Side-chain variants of a minibinder against a Paramecium transmembrane protein

The starting design is a 71-residue minibinder that lays two helices against a mostly helical site on a transmembrane protein from Paramecium. All structures and binding outcomes described here are computer predictions, not measurements.

Target sequence, possibly one domain of the protein: MEYYTNIQNELKEKYNQHYNLYQKQQLERKILCYKQNSEDPLKYQQCIENINTRMNMNSTTLRNRFNQIEIDDKDCQTKCYEDVKCLKQCEDQSRIKAQQLQEQFYKLMLQENPEYKKLQ

Starting design: MSPGEREAMNLAEDLALAKKAYDMLSRIKTGKIKNPLFQSLLADLVKELIAMMKVPEVKKAVEEALAEVEG

Computed backbone of the complex, before any changes:
């Protein structure tokens, strides 16, 4: 849906620095894989794969929760019929939920990162 | 943070990433890492380091070093 896509674009802009910090954190973990497994390529590969698998699982969970917000928004809109004020309220509610979800995600992923405090 | 302080911080961060990349590439080049799978996996990590770099001159230097190792 186009206006839900607009909400996603707003979040990407608002949380760009959080995204960069998260990616940097994951890269630092991969560097640690190299340092800890510098003489064992299979252990290094497994270490990298574990990081990538966890990143993918987190991304999938987040996407599923955003999909649920979209479903709830469509459900909300159906009840509005074509009342513009009601449709706006559905959009505002969905925007708030999406922003809270994105905030909760980065708090969980970055709560141990000293640089996260600077983004608050 | 002033623009000058941000530029200095970006350079310092990129040079730290470059140091790690050069260490990995040096070990491949000098034969300390001979296993082809390991060489390939480390080249992939160097590419991720390069992708995080913000300073074009540092990024280019490390890209050239990687290309020299990959032939």
């Amino acid at each position: 849906m186009e206006y839900y896509t607009n909400i996603q674009n707003e979040l990407k802009e608002k949380y760009n620095q959080h995204y960069n910090l998260y990616q940097k954190q994951q890269l630092e973990r991969k560097i640690l894989c190299y340092k800890q497994n510098s003489e064992d390529p299979l252990k290094y590969q497994q270490c990298i794969e574990n990081i990538n698998t966890r990143m993918n699982m987190n991304s999938t969970t987040l996407r599923n929760r955003f999909n649920q917000i979209e479903i709830d928004d469509k459900d909300c809109q159906t009840k509005c019929y074509e009342d513009v004020k009601c449709l706006k309220q559905c959009e505002d509610q969905s925007r708030i939920k999406a922003q809270q979800l994105q905030e909760q995600f980065y708090k969980l992923m970055l709560q141990e990162n000293p640089e996260y405090k600077k983004l608050q | 943070m002033s623009p000058g302080e941000r530029e200095a911080m970006n350079l310092a961060e990129d040079l730290a990433l470059a140091k790690k990349a050069y260490d990995m590439l040096s070990r491949i080049k000098t034969g300390k890492i001979k296993n082809p799978l390991f060489q390939s996996l480390l080249a992939d990590l160097v590419k991720e380091l390069i992708a995080m770099m913000k300073v074009p001159e540092v990024k280019k230097a490390v890209e050239e070093a990687l290309a020299e190792v990959e032939g």

On binder helix 1, E13 forms a salt bridge with target K24, K20 rests on target I31, and D23, M24 and R27 gather around target Y34. On helix 2, F38, L41 and L42 cover the patch around target Y44, L45 and E48 meet target K30, and L49 and M52 lie against target L27. Each trial is made from, and compared with, the best design so far, called the reference.

Trial 1 combines F38N and E48S, and predicted affinity falls sharply. In the reference, binder F38 lies against target Y34, S38, P41 and Y44, while binder E48 pairs with target K30. The smaller polar replacements remove both an aromatic ring and a charge, and the variant cannot be placed with confidence.

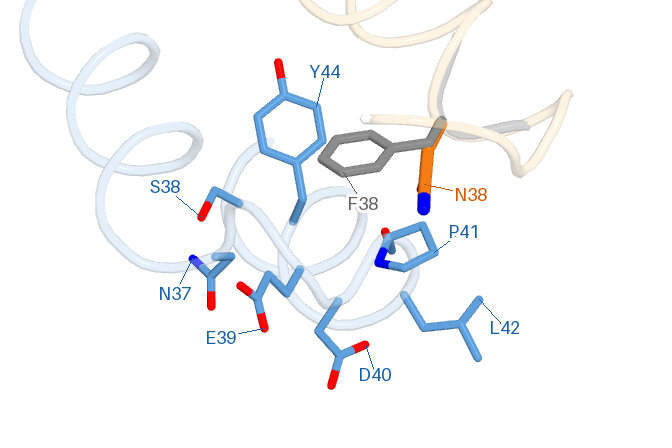
F38N is laid onto the earlier design's pose near target S38, P41 and Y44, with the old side chain gray, the new one orange and target residues blue. These views use one predicted model apiece and draw its polar contacts as dashes; the text follows the consensus of the predictions, so the two can differ.

In trial 2, M24F with L45M gives a much poorer predicted binder. The original methionine touches target Y34 and the leucine target K30, but the variant has no reliable binding mode. A rigid ring may crowd that tyrosine, although either mutation could be responsible.

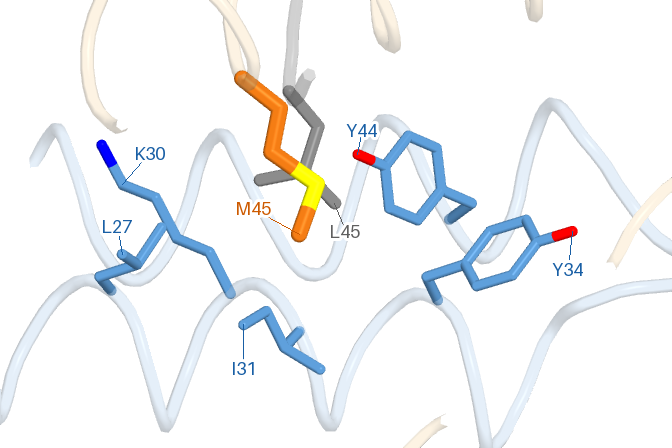
L45M is shown with target L27, K30, I31, Y34 and Y44.

Trial 3, L41T, greatly reduces predicted binding. Binder L41 sits against target Y44 and Q45, and with threonine the placement becomes uncertain. Shorter, more polar and branched next to the backbone, threonine probably cannot fill the same space.

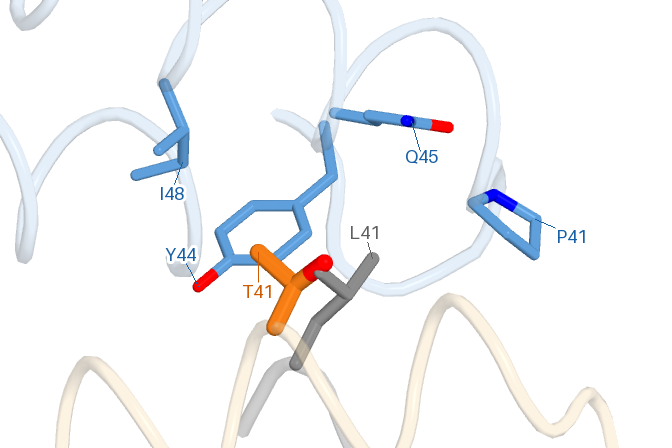
L41T appears beside target P41, Y44 and Q45.

With R27K in trial 4, predicted binding is essentially unchanged. Lysine keeps the positive charge and, like arginine, donates a hydrogen bond to target Y34. The reference retains R27.

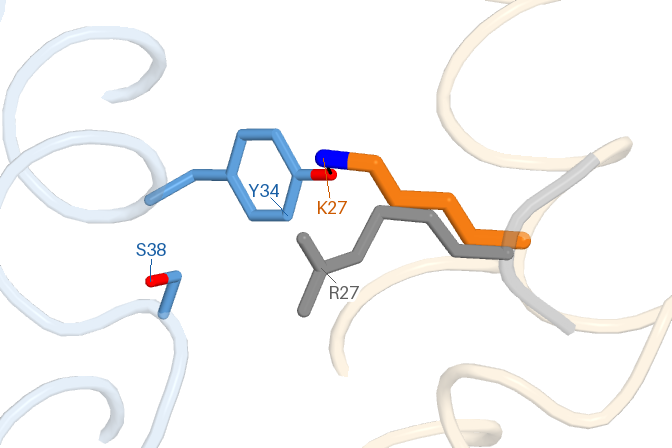
R27K is shown with target Y34 and S38.

Trial 5 pairs L42F with M52A and is predicted to diminish binding severely. Binder L42 contacts target Y34 and Y44, and binder M52 spans target Q23, K24 and L27. No dependable complex emerges, which could reflect excess bulk at the first site, lost packing at the second, or both.

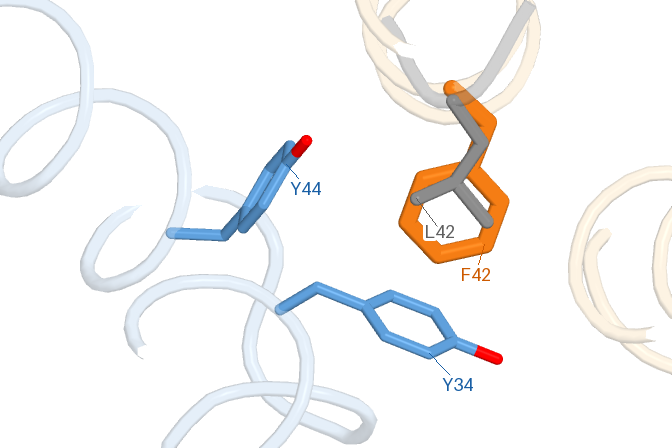
L42F is drawn with target Y34 and Y44.

L41F and E48Y, in trial 6, make the design far less likely to bind, by the model. Large rings replace the leucine on target Y44 and Q45 and the glutamate paired with target K30. Crowding is plausible, but the variant's position is too uncertain to show it.

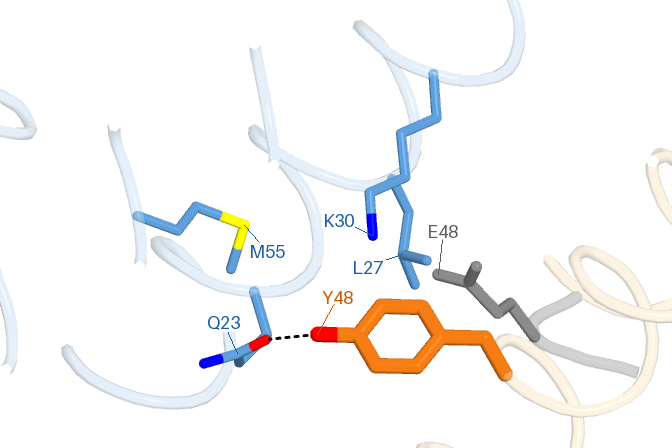
E48Y appears with target Q23, L27 and K30.

Trial 7 introduces I33Y in a binder loop, and predicted affinity falls. Isoleucine only grazes target Y34, whereas tyrosine lies against target S38 and E39, and binder L37 gains contact with target Q45. These added contacts do not explain the decline.

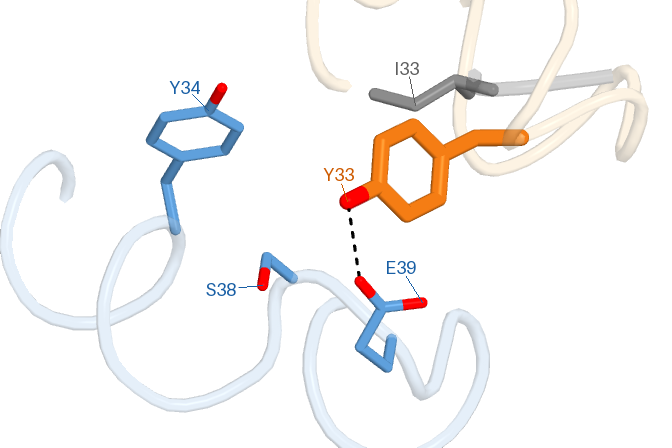
I33Y is shown with target Y34, S38 and E39.

In trial 8, L41I yields a far poorer predicted binder. The leucine's packing against target Y44 and Q45 gives way to an ill-defined complex. Isoleucine matches leucine in size and hydrophobicity but branches where threonine does, suggesting that shape matters here.

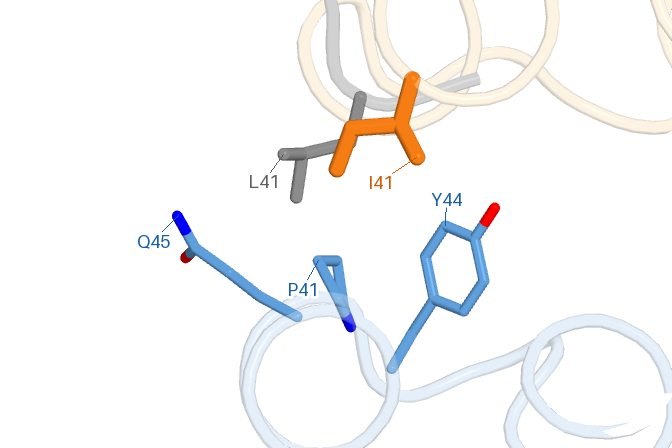
L41I is drawn beside target P41, Y44 and Q45.

Predicted binding drops steeply with M24H in trial 9. Methionine offers target Y34 a nonpolar surface, which the polar, rigid histidine ring may be unable to reproduce. The model finds no convincing arrangement for this variant.

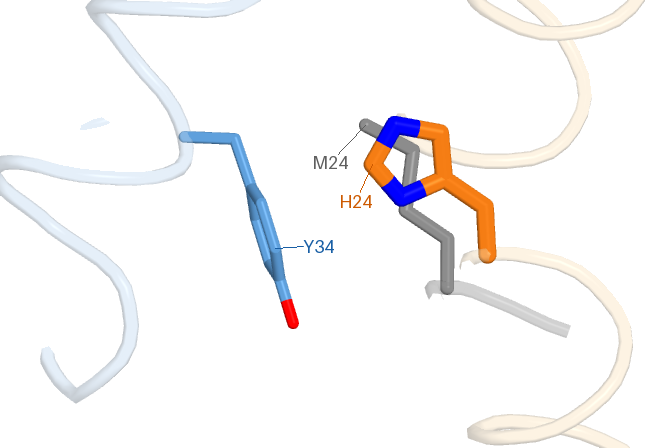
M24H is shown next to target Y34.

Trial 10 combines E13Q and L42I, leaving predicted affinity about level. Glutamine loses the salt bridge to target K24 and finds no steady partner, while isoleucine keeps contact with target Y34 but not Y44. Neither lost interaction appears essential, and the reference stays as it is.

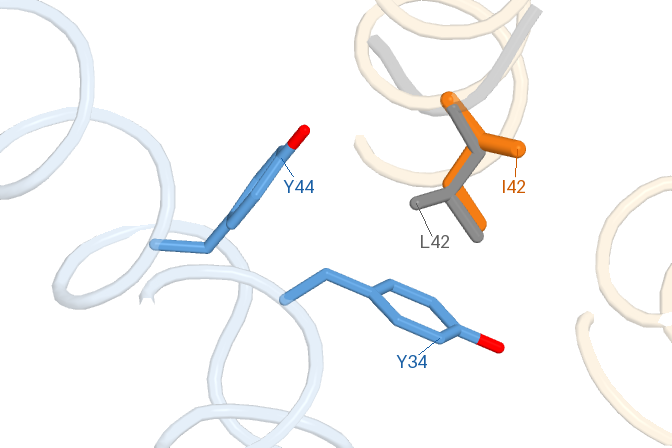
L42I appears with target Y34 and Y44.

In trial 11, M24I improves predicted binding. Both side chains rest on target Y34, so the contacts alone do not explain the gain. Isoleucine is nonpolar and less flexible than methionine, and may give the tyrosine a firmer seat. This variant becomes the reference.

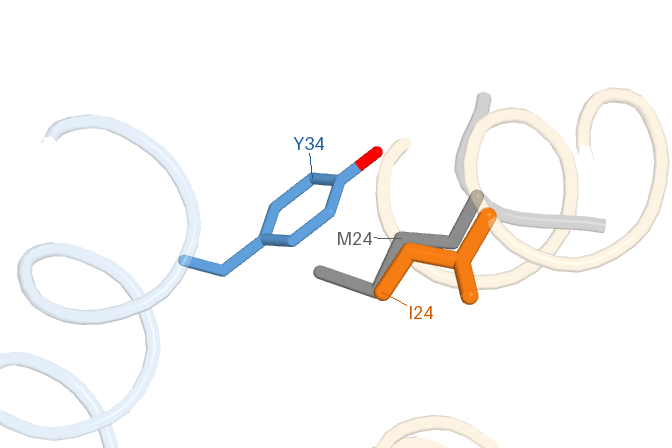
M24I is shown next to target Y34.

Trial 12, F38V, is predicted to diminish binding greatly. The reference phenylalanine reaches target S38, P41 and Y44, whereas the valine variant cannot be positioned reliably. Because this mutation stands alone, it suggests that a small hydrophobic group cannot replace the ring's reach and broad face.

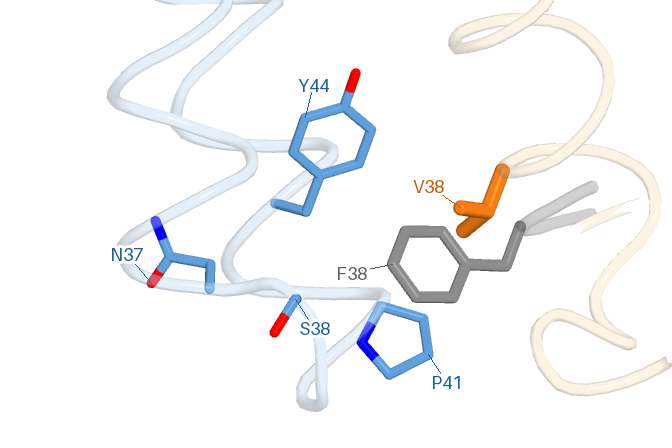
F38V is drawn with target N37, S38, P41 and Y44.

L49F, in trial 13, makes little difference to predicted binding. Phenylalanine covers target L27 and I31 as leucine does, so this hydrophobic patch seems to accept extra bulk without rewarding it. The reference keeps L49.

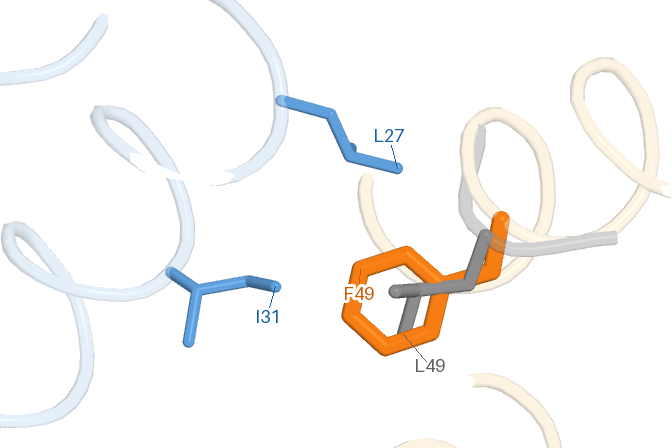
L49F appears beside target L27 and I31.

Trial 14 pairs L17Y with K20V, and predicted affinity rises. Where binder L17 scarcely reaches target L27, tyrosine lies across target L27 and I31. Valine keeps the lysine's contact with target I31 and adds target Y34. Binder R27 also comes to rest on target S38 and hydrogen-bonds to its backbone. Fuller coverage of the target helix's nonpolar face is a likely reason, though the contributions cannot be separated. Both mutations join M24I in the reference.

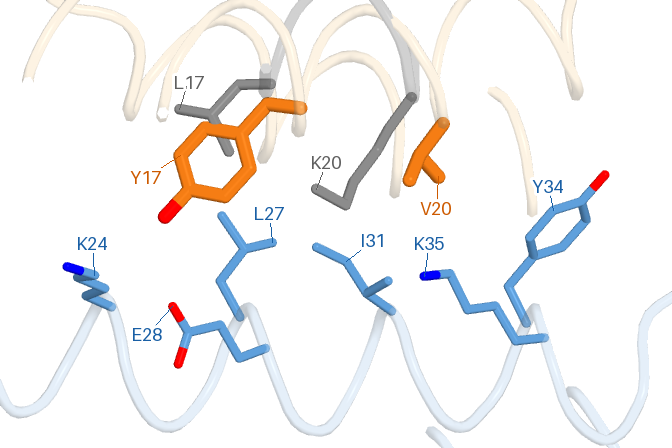
K20V and L17Y are shown with target K24, L27, E28, I31, Y34 and K35.

In trial 15, L45F with E48K reduces predicted binding. Phenylalanine engages target L27, K30 and I31, where leucine only brushes the surface, and binder E13 gains packing against target K24. However, binder L41 loses target Y44, and the new lysine has no steady contact in place of the salt bridge to target K30. The cost may come from a positive charge near that target lysine, or from the ring displacing nearby packing.

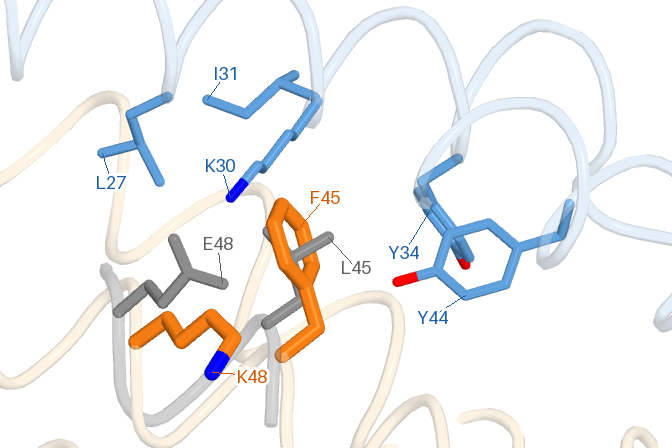
L45F and E48K are drawn with target L27, K30, I31, Y34 and Y44.

Predicted affinity holds steady with L49M in trial 16. Methionine preserves the contacts with target L27 and I31, and binder L45 settles against target K30 and I31. The extra packing brings no clear benefit, and the mutation is not carried forward.

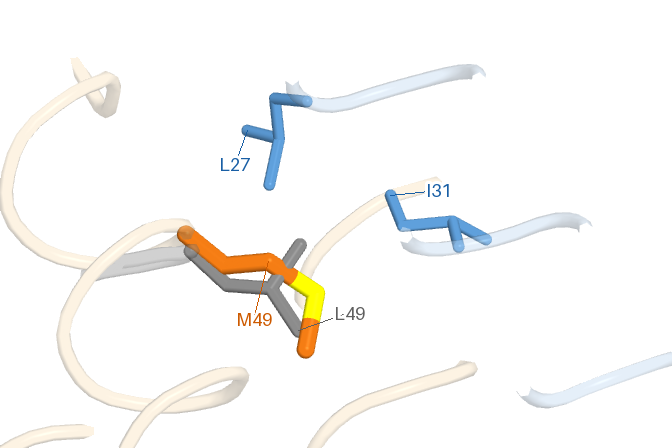
L49M is shown with target L27 and I31.

Trial 17, E48Q, leaves predicted binding about the same. A hydrogen bond to target K30 replaces the glutamate's salt bridge and packing, suggesting that a neutral polar partner suffices for this lysine. The reference retains E48.

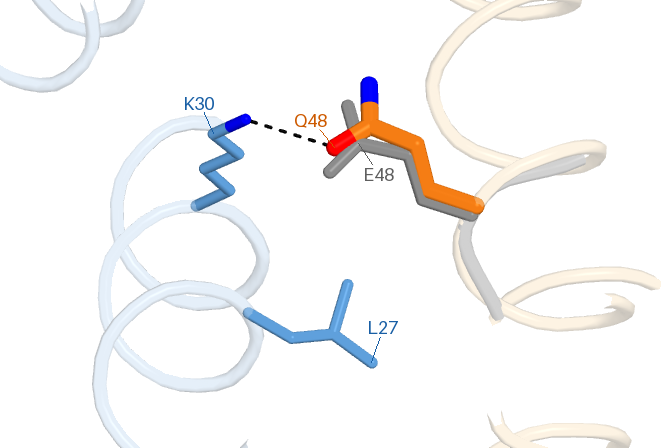
E48Q appears beside target L27 and K30.

F38S and E48M, in trial 18, make binding far less likely, by the model. The ring on target S38, P41 and Y44 and the charge facing target K30 are both removed, and no trustworthy complex results. Given the effect of F38V alone, losing the ring may be enough to explain this, although the methionine could contribute.

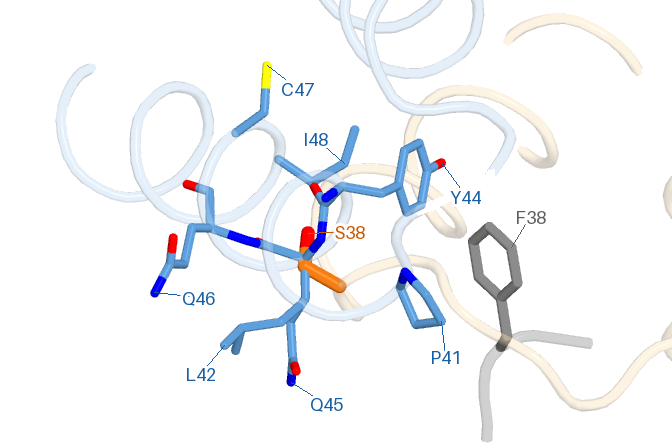
F38S is laid onto the earlier design's pose near target P41, Y44 and Q45.

In trial 19, Y17W leaves predicted affinity largely unchanged. Tryptophan keeps contact with target L27, exchanges target I31 for K24, and hydrogen-bonds to target E28. Binder E13 also comes close to the like-charged target E115. Gains and losses may cancel, and the reference keeps Y17.

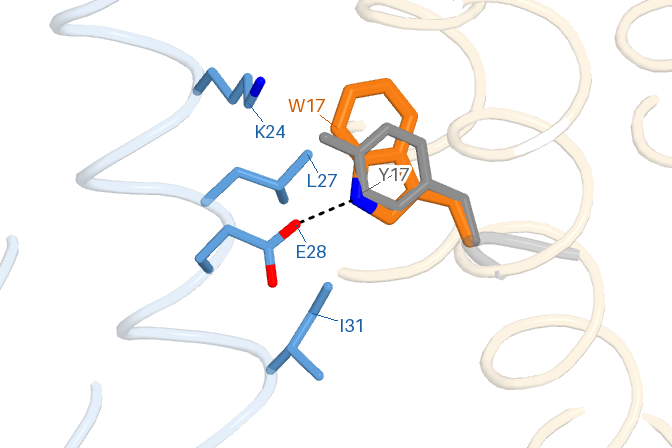
Y17W is drawn with target K24, L27, E28 and I31.

The best design overall is the trial 14 variant, which carries L17Y, K20V and M24I. It is a far better predicted binder than the starting design, and its interface is modelled with confidence.

Final design: MSPGEREAMNLAEDLAYAKVAYDILSRIKTGKIKNPLFQSLLADLVKELIAMMKVPEVKKAVEEALAEVEG

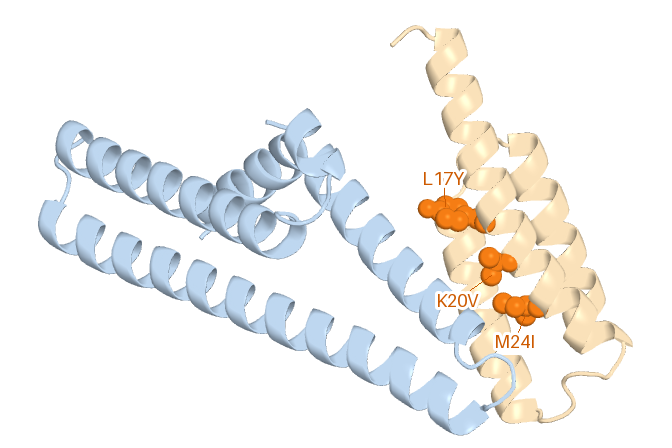
The whole final complex is shown with the target pale blue, the binder pale orange and the side chains that differ from the start as orange spheres.

Against this target, the predictions favor continuous nonpolar cover over target L27, I31 and Y34. On binder helix 1, that means isoleucine at position 24 and an aromatic residue at 17 together with valine at 20. Polar contacts border this patch: binder D23 and R27 hydrogen-bond to target Y34, and R27 also reaches target S38 and forms a salt bridge with target E39. On helix 2, the predictions favor phenylalanine at 38 and leucine at 41, both against target Y44. Binder position 49 accepts leucine, methionine or phenylalanine, position 42 leucine or isoleucine, and position 48 glutamate or glutamine opposite target K30.

The binder changes to avoid, by the model, are small residues at 38, side chains branched next to the backbone at 41, histidine at 24 and tyrosine at 33. Phenylalanine at 24, 41, 42 or 45, lysine at 48 and alanine in place of M52 also warrant caution, although each is seen only alongside another mutation.